Mutating a minibinder against a GntR family transcriptional regulator

The target, a GntR family transcriptional regulator or one domain of it, has the sequence: MNRDQFFFHDLSHFPIVTAKHGGAPDGYSASWIREMEMLVNNPQPFVLVVPDMRQEAGHEDRKAMVEWQTTNMPRLRARCRAFIAVERDAEALEKIRKRAEKMARAFDMPFLAVASATEAMQCAREVLGQAGPGGFNLS

The starting binder, a 70-residue miniprotein, has the sequence: SEEEALEQALDIADSYYKAIKAAAKRDGDHDIDRLKRAMHKIIAHLAFQFPEISDERIEELFRKYDRKLD

Modelled complex:
């Protein structure tokens, strides 16, 4: 994949893909969807890290992205080994963990939430290189 | 606010509902359970995206669309 075609995803640590957020213009969801299409069409598995779940996108962009993700979850499941959200607030983290567990059951794909970007990167490395049952730390 | 988040979530759910119903009609798909599973997936996703919406209101969304598909 050509890194120069990615504006909303940081591929510098591929196959760990980090979502970038901020300064996005209205209507950016079409470009975001194109980037996701490139990721899921690439045969190499990846892990998606979302360092900030708060999206400053307009409603129509958020709607398009949620619709794309929901519709295309089987394609994501085939290539994306985990979706890892970062939430630093302890109370919000607990709620997101419970919601992530329901997401994982609904889509048959790991959805995880952790307290820091450092934990997210460690979790991503473990998911990509997991050899034993004790390797996950979901906290 | 929870009401603002719920309004946005309902708009997304209704848009998706209309899309899956239109596709099902076009394709002659009569499998109600498949359509319910599709709606359950987007409602779970909305619950993940809108944590300010209470569990009670999320359960209401599940029931709402189950009834609309029955």
């Amino acid at each position: 994949m050509n890194r120069d075609q990615f504006f909303f995803h940081d591929l510098s640590h591929f196959p760990i893909v980090t979502a970038k957020h901020g300064g996005a213009p209205d209507g950016y969801s079409a470009s975001w969807i194109r980037e996701m299409e490139m990721l899921v069409n690439n045969p190499q598995p990846f892990v998606l890290v979302v360092p900030d779940m708060r999206q400053e996108a307009g409603h129509e962009d958020r709607k398009a992205m949620v619709e794309w993700q929901t519709t295309n979850m089987p394609r994501l499941r085939a290539r994306c080994r985990a979706f890892i959200a970062v939430e630093r607030d302890a109370e919000a983290l607990e709620k997101i963990r419970k919601r992530a567990e329901k997401m994982a059951r609904a889509f048959d794909m790991p959805f995880l939430a952790v307290a820091s970007a450092t934990e997210a990167m460690q979790c991503a490395r473990e998911v990509l290189g997991q050899a034993g049952p004790g390797g996950f730390n979901l906290s | 606010s929870e009401e603002e988040a719920l309004e946005q979530a309902l708009d997304i759910a209704d848009s998706y509902y209309k899309a899956i119903k239109a596709a099902a009609k076009r394709d002659g798909d009569h499998d109600i359970d498949r359509l319910k599973r599709a709606m359950h997936k987007i409602i779970a996703h909305l619950a993940f995206q809108f944590p300010e919406i209470s569990d009670e209101r999320i359960e209401e969304l599940f029931r709402k669309y189950d009834r609309k598909l029955d």

The site is mostly helical. The binder's first helix lies against target His59, Lys63, Glu67 and Thr70. Its second helix reaches target Val66, Gln69 and Thr70 on one side and the stretch from Arg99 to Phe107 on the other, while the following loop meets target Arg62, Lys95 and Arg99. All structures here, and all verdicts on binding, are computed rather than measured. Each step makes one mutation in the best design so far, called the incumbent.

We begin with leucine in place of Pro51, a binder loop residue whose backbone hydrogen-bonds to target Lys95. The prediction is that this strengthens binding, and the mutant becomes the incumbent. Leucine keeps the backbone bond and also packs against target Ile96, so the gain plausibly comes from covering nonpolar surface.

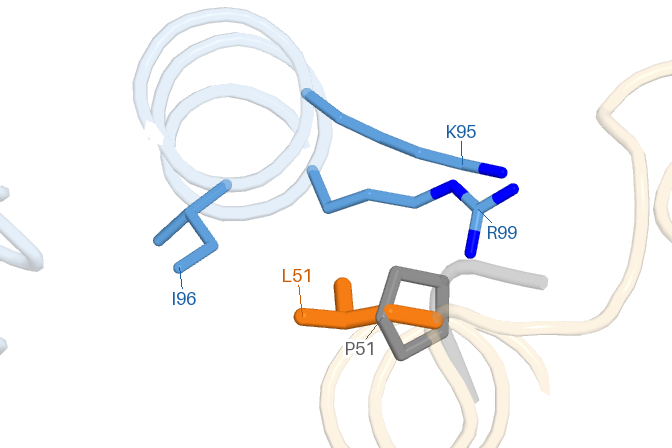
Leucine in place of Pro51 near target Lys95, Ile96 and Arg99, with the old side chain gray, the new one orange and the target's residues blue. Dashes in these pictures mark polar contacts in a single prediction; the discussion ignores those that don't recur across predictions.

The next step puts tyrosine in place of the binder's Phe50, which rests on target Arg62. Following this mutation, predicted binding is essentially unaltered, and phenylalanine stays. Tyrosine rests on the same arginine, and its hydroxyl apparently adds little.

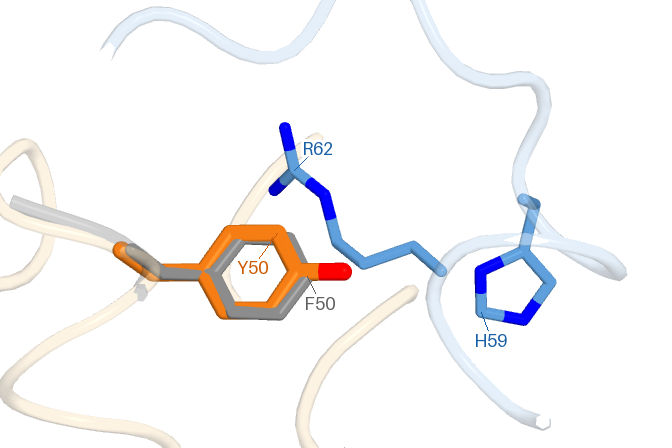
Tyrosine in place of Phe50, with target His59 and Arg62.

Now consider phenylalanine in place of Ile58, which grazes target Arg99 from the binder's third helix. Modelling suggests little effect on recognition, so the incumbent stands. The ring does pack on Arg99, and binder Gln49 gains a hydrogen bond to target Gln55, but extra contacts need not mean a better design.

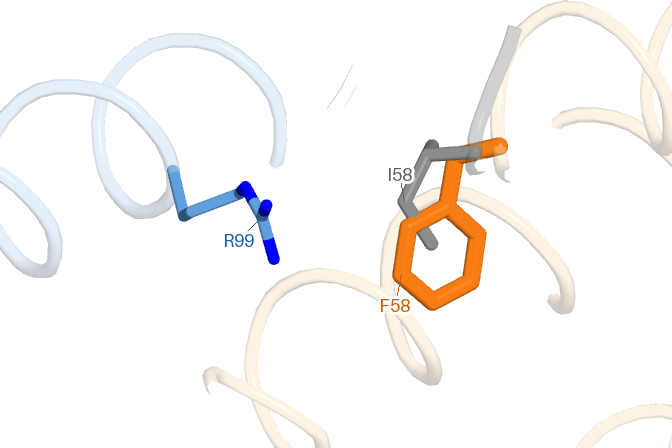
Phenylalanine in place of Ile58, with target Arg99.

In the binder's first helix, glutamine goes in place of Ser15, a hydrogen-bond partner of target Glu67. Computed binding holds steady, and serine is retained. Glutamine bonds to target Lys63 instead, amid several shifts elsewhere, which looks like an even exchange of polar partners.

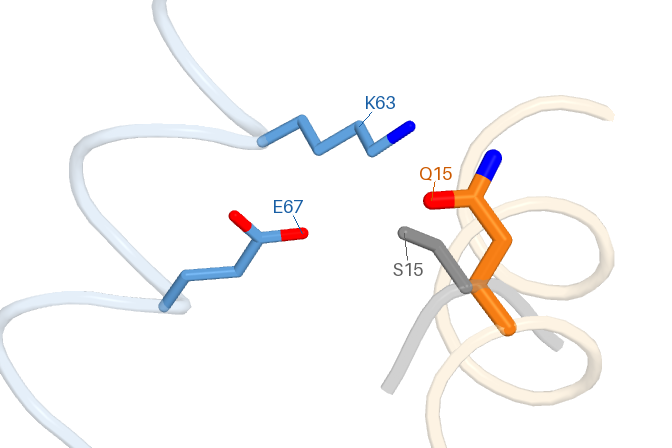
Glutamine in place of Ser15, with target Lys63 and Glu67.

The same helix next receives histidine in place of Gln8, which packs on target His59. We expect binding to stay about the same, and the mutation is set aside. Histidine leans on the same residue, suggesting that either polar side chain serves.

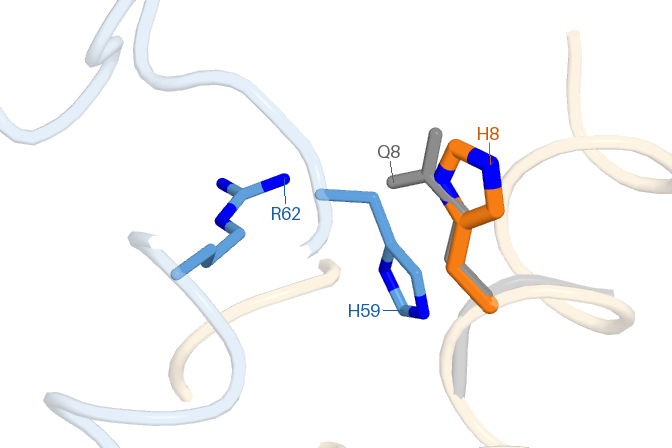
Histidine in place of Gln8, with target His59 and Arg62.

Next comes tyrosine in place of the binder's Phe48, which sits in a largely nonpolar pocket formed by target Met53, Phe83, Arg99, Ala100, Met103 and Phe111. With this mutation, predicted binding is enhanced, and Tyr48 joins Leu51 in the incumbent. The ring touches the same residues and no hydrogen bond appears for its hydroxyl, so the contacts do not explain the gain.

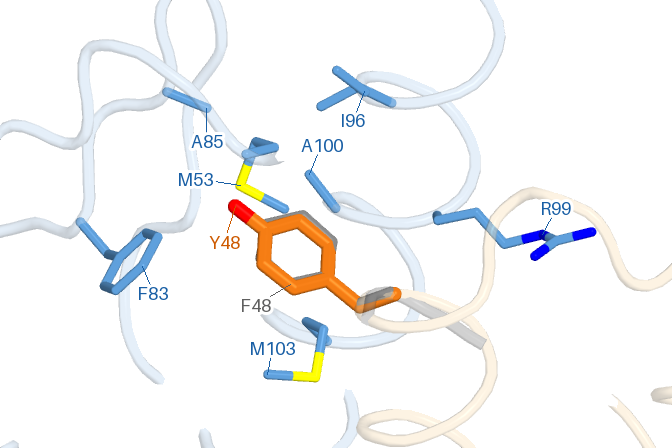
Tyrosine in place of Phe48, with target Met53, Phe83, Ala85, Ile96, Arg99, Ala100 and Met103.

A turn earlier in the binder's second helix, methionine goes in place of Ala44, which only brushes target Lys102, Met103 and Ala106. The model indicates that recognition is largely unaffected, and alanine remains. Methionine packs on Lys102 and Met103, but binder Lys41 loses touch with target Ala106, and binder Glu59 loses its salt bridge to target Lys102. Gains and losses may cancel.

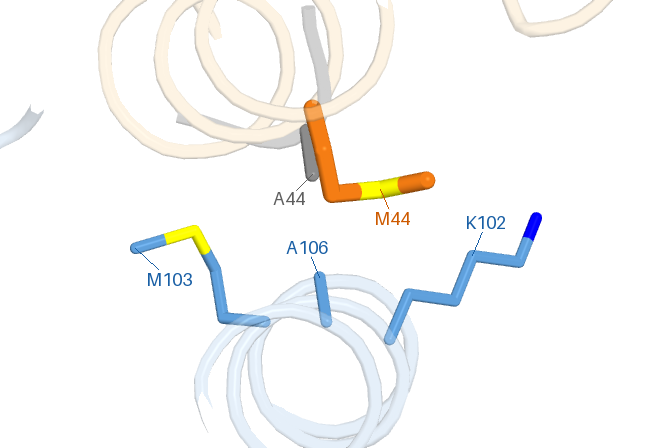
Methionine in place of Ala44, with target Lys102, Met103 and Ala106.

Another step tries histidine in place of the binder's Ala47, which packs on target Arg99 and hydrogen-bonds to it through the backbone. Predicted binding stays level with the incumbent, which is kept. Histidine adds a side-chain hydrogen bond to Arg99, and the backbone of binder Leu51 switches from target Lys95 to that arginine. However, binder Asp55 and Glu59 lose their salt bridges, perhaps offsetting the new bond.

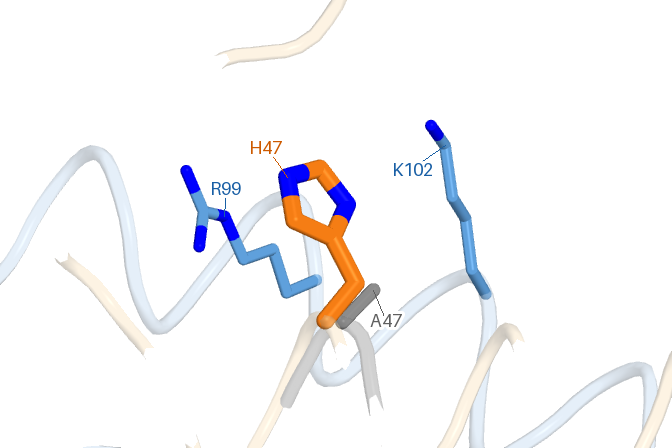
Histidine in place of Ala47, with target Arg99 and Lys102.

Take next valine in place of the binder's Ile42, which in the incumbent packs on target Val66 and Thr70. This is expected to weaken binding, so isoleucine stays. Valine, one carbon smaller, leaves Val66 and scarcely reaches Thr70. New polar contacts from binder Gln49 and Glu52 apparently cannot make up for the lost packing.

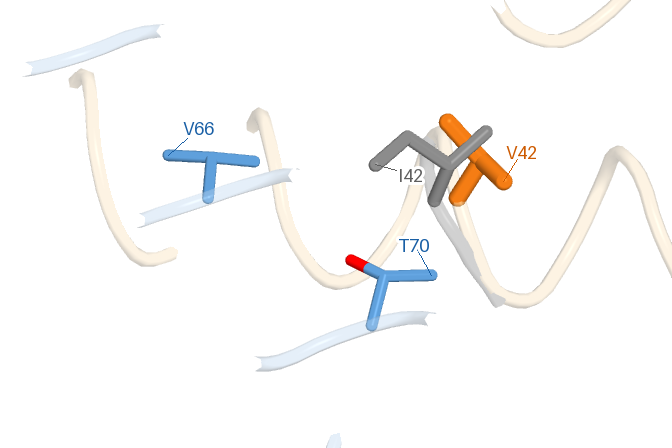
Valine in place of Ile42, with target Val66 and Thr70.

Returning to the third helix, we put tryptophan in place of Ile58, with its slight touch on target Arg99. After the mutation, computed binding is reduced, and it is discarded. Tryptophan also only skims Arg99, so the contacts give no clear cause. Since phenylalanine was tolerated, the larger ring may be harder to accommodate.

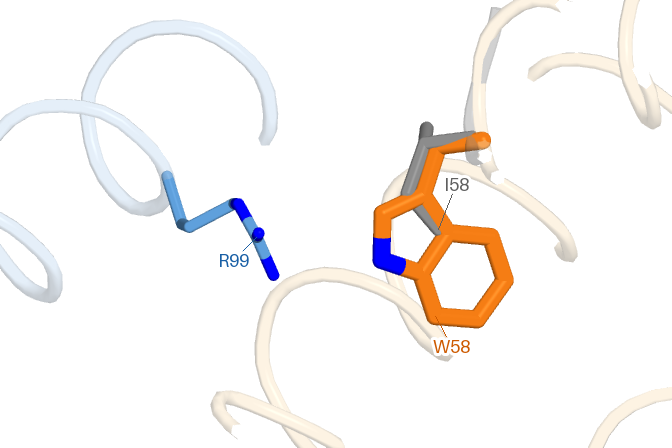
Tryptophan in place of Ile58, with target Arg99.

The following step places phenylalanine in place of the binder's His45, which packs on target Val66, Gln69 and Met103 and hydrogen-bonds to Gln69 and Thr70. Modelling suggests that this hinders recognition, and histidine is kept. Phenylalanine extends the packing to target Thr70 and Phe107, but its ring cannot make those hydrogen bonds, which probably matter more.

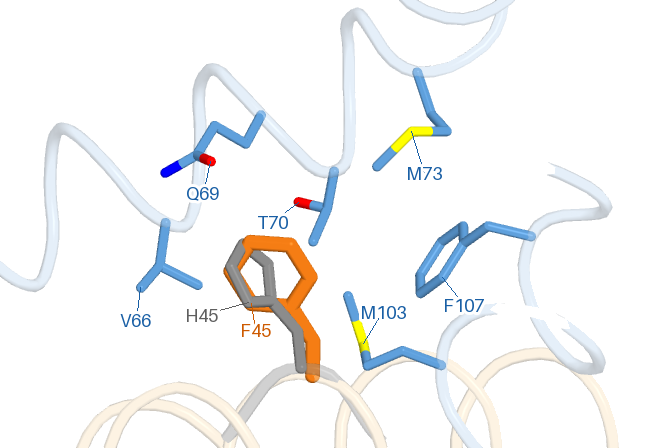
Phenylalanine in place of His45, with target Val66, Gln69, Thr70, Met73, Met103 and Phe107.

The same position is then tested with arginine in place of His45 and its mix of packing and hydrogen bonds. Predicted binding deteriorates, leaving the incumbent as it was. Arginine bonds to target Gln69 and packs on Val66 and Met103, but misses Thr70. Both replacements give up the hydrogen bond to Thr70, which suggests that this bond is important.

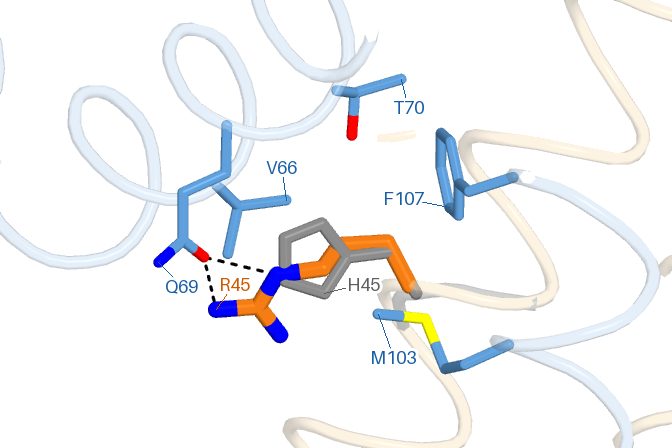
Arginine in place of His45, with target Val66, Gln69, Thr70, Met103 and Phe107.

In the binder's third helix, valine goes in place of Glu59, the salt-bridge partner of target Lys102. The expectation is weaker binding, so glutamate is retained. Valine makes no lasting contact with the target. The lost charge pair may contribute, although earlier mutants lost it without a net penalty, and valine's poor helix propensity could also play a part.

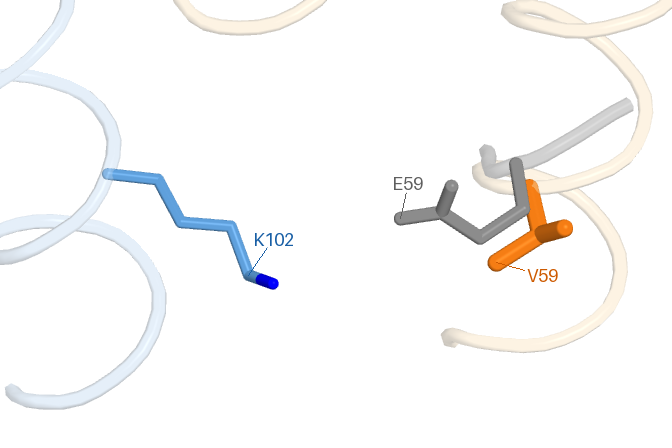
Valine in place of Glu59, with target Lys102.

Back in the binder's loop, we try glutamine in place of Leu51, which packs on target Ile96 and bonds through its backbone to Lys95. Following this mutation, modelled binding falls, and leucine stays. Glutamine keeps both contacts, so the likely difference is chemical: a polar amide is a poorer neighbor for isoleucine than a hydrocarbon is.

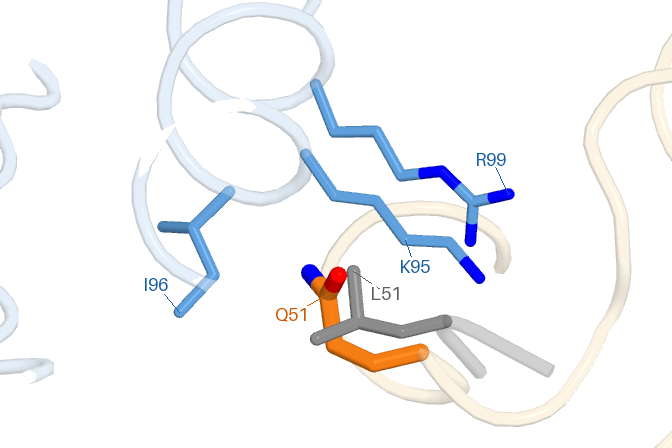
Glutamine in place of Leu51, with target Lys95, Ile96 and Arg99.

Now isoleucine goes in place of the binder's Ala44, again lying just within reach of target Lys102, Met103 and Ala106. The model points to enhanced recognition, and Ile44 enters the incumbent. Isoleucine packs on all of these residues and, unlike methionine, leaves binder Lys41 in contact with Ala106. Its compact, branched shape seems to fit well enough to outweigh the loss of the salt bridge from binder Glu59.

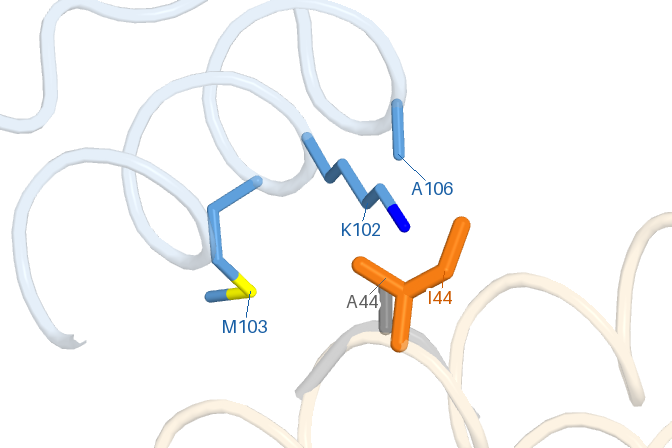
Isoleucine in place of Ala44, with target Lys102, Met103 and Ala106.

The first helix next takes threonine in place of Ile12, which packs on target His59 and Lys63. Computed binding holds about even, and the incumbent is unchanged. Threonine keeps only Lys63, while binder Tyr16 picks up target Glu67 and the backbone of binder Phe50 bonds to target Arg99. Either these compensate or the lost contact is minor.

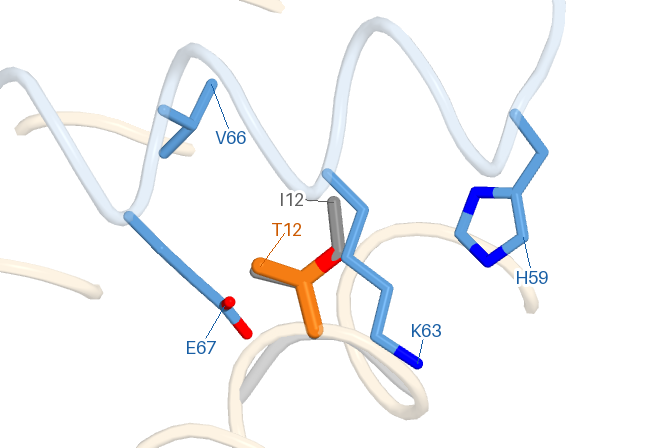
Threonine in place of Ile12, with target His59, Lys63, Val66 and Glu67.

Consider asparagine in place of the binder's Tyr48, the ring in the pocket lined by target Met53, Phe83 and Phe111. The prediction is that this weakens binding, and tyrosine is kept. Asparagine touches only target Met103, and binder Gln49 loses its backbone bond to target Arg62. A short polar side chain presumably leaves the pocket unfilled.

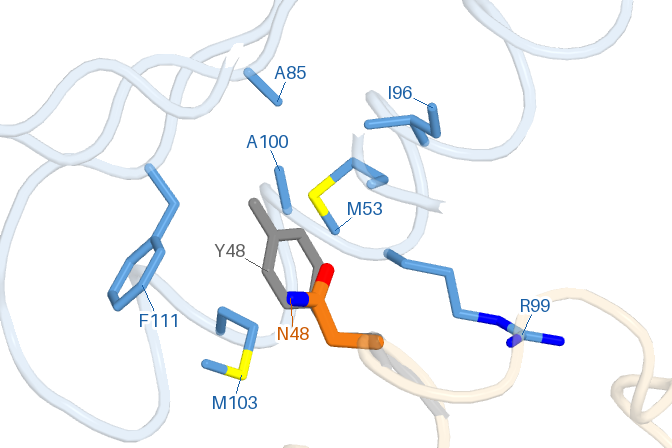
Asparagine in place of Tyr48, with target Met53, Ala85, Ile96, Arg99, Ala100, Met103 and Phe111.

The best design overall carries Ile44, Tyr48 and Leu51. It is predicted to bind far better than the starting design, with a confidently modelled interface, and its sequence is: SEEEALEQALDIADSYYKAIKAAAKRDGDHDIDRLKRAMHKIIIHLAYQFLEISDERIEELFRKYDRKLD

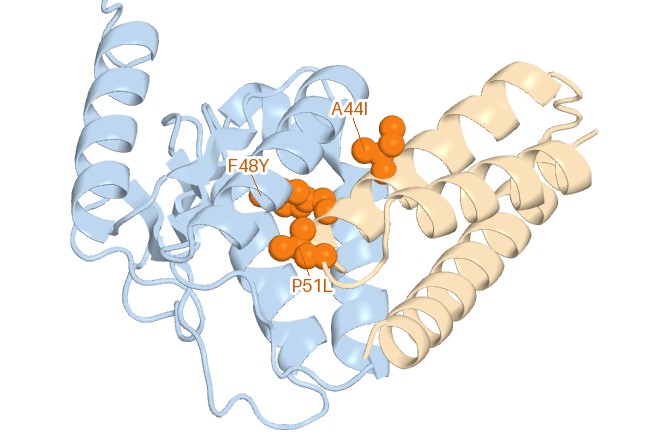
The final complex, with the target pale blue, the binder pale orange and the side chains that differ from the start as orange spheres.

For this target, the predictions favor an interface carried by the binder's second helix and the loop after it. Position 48 calls for an aromatic ring in the pocket around target Met53, Phe83 and Phe111, with tyrosine ahead of phenylalanine. Position 51 prefers nonpolar leucine against target Ile96, position 44 isoleucine against target Lys102, Met103 and Ala106, and position 42 isoleucine's reach toward target Thr70. Position 45 is best left as histidine, which both packs and hydrogen-bonds to that threonine.

Binder positions 8, 12, 15, 47 and 50 tolerate the replacements tried, with no predicted gain. The predictions argue against polar amides at 48 and 51, a shorter side chain at 42, phenylalanine or arginine at 45, tryptophan at 58 and valine at 59.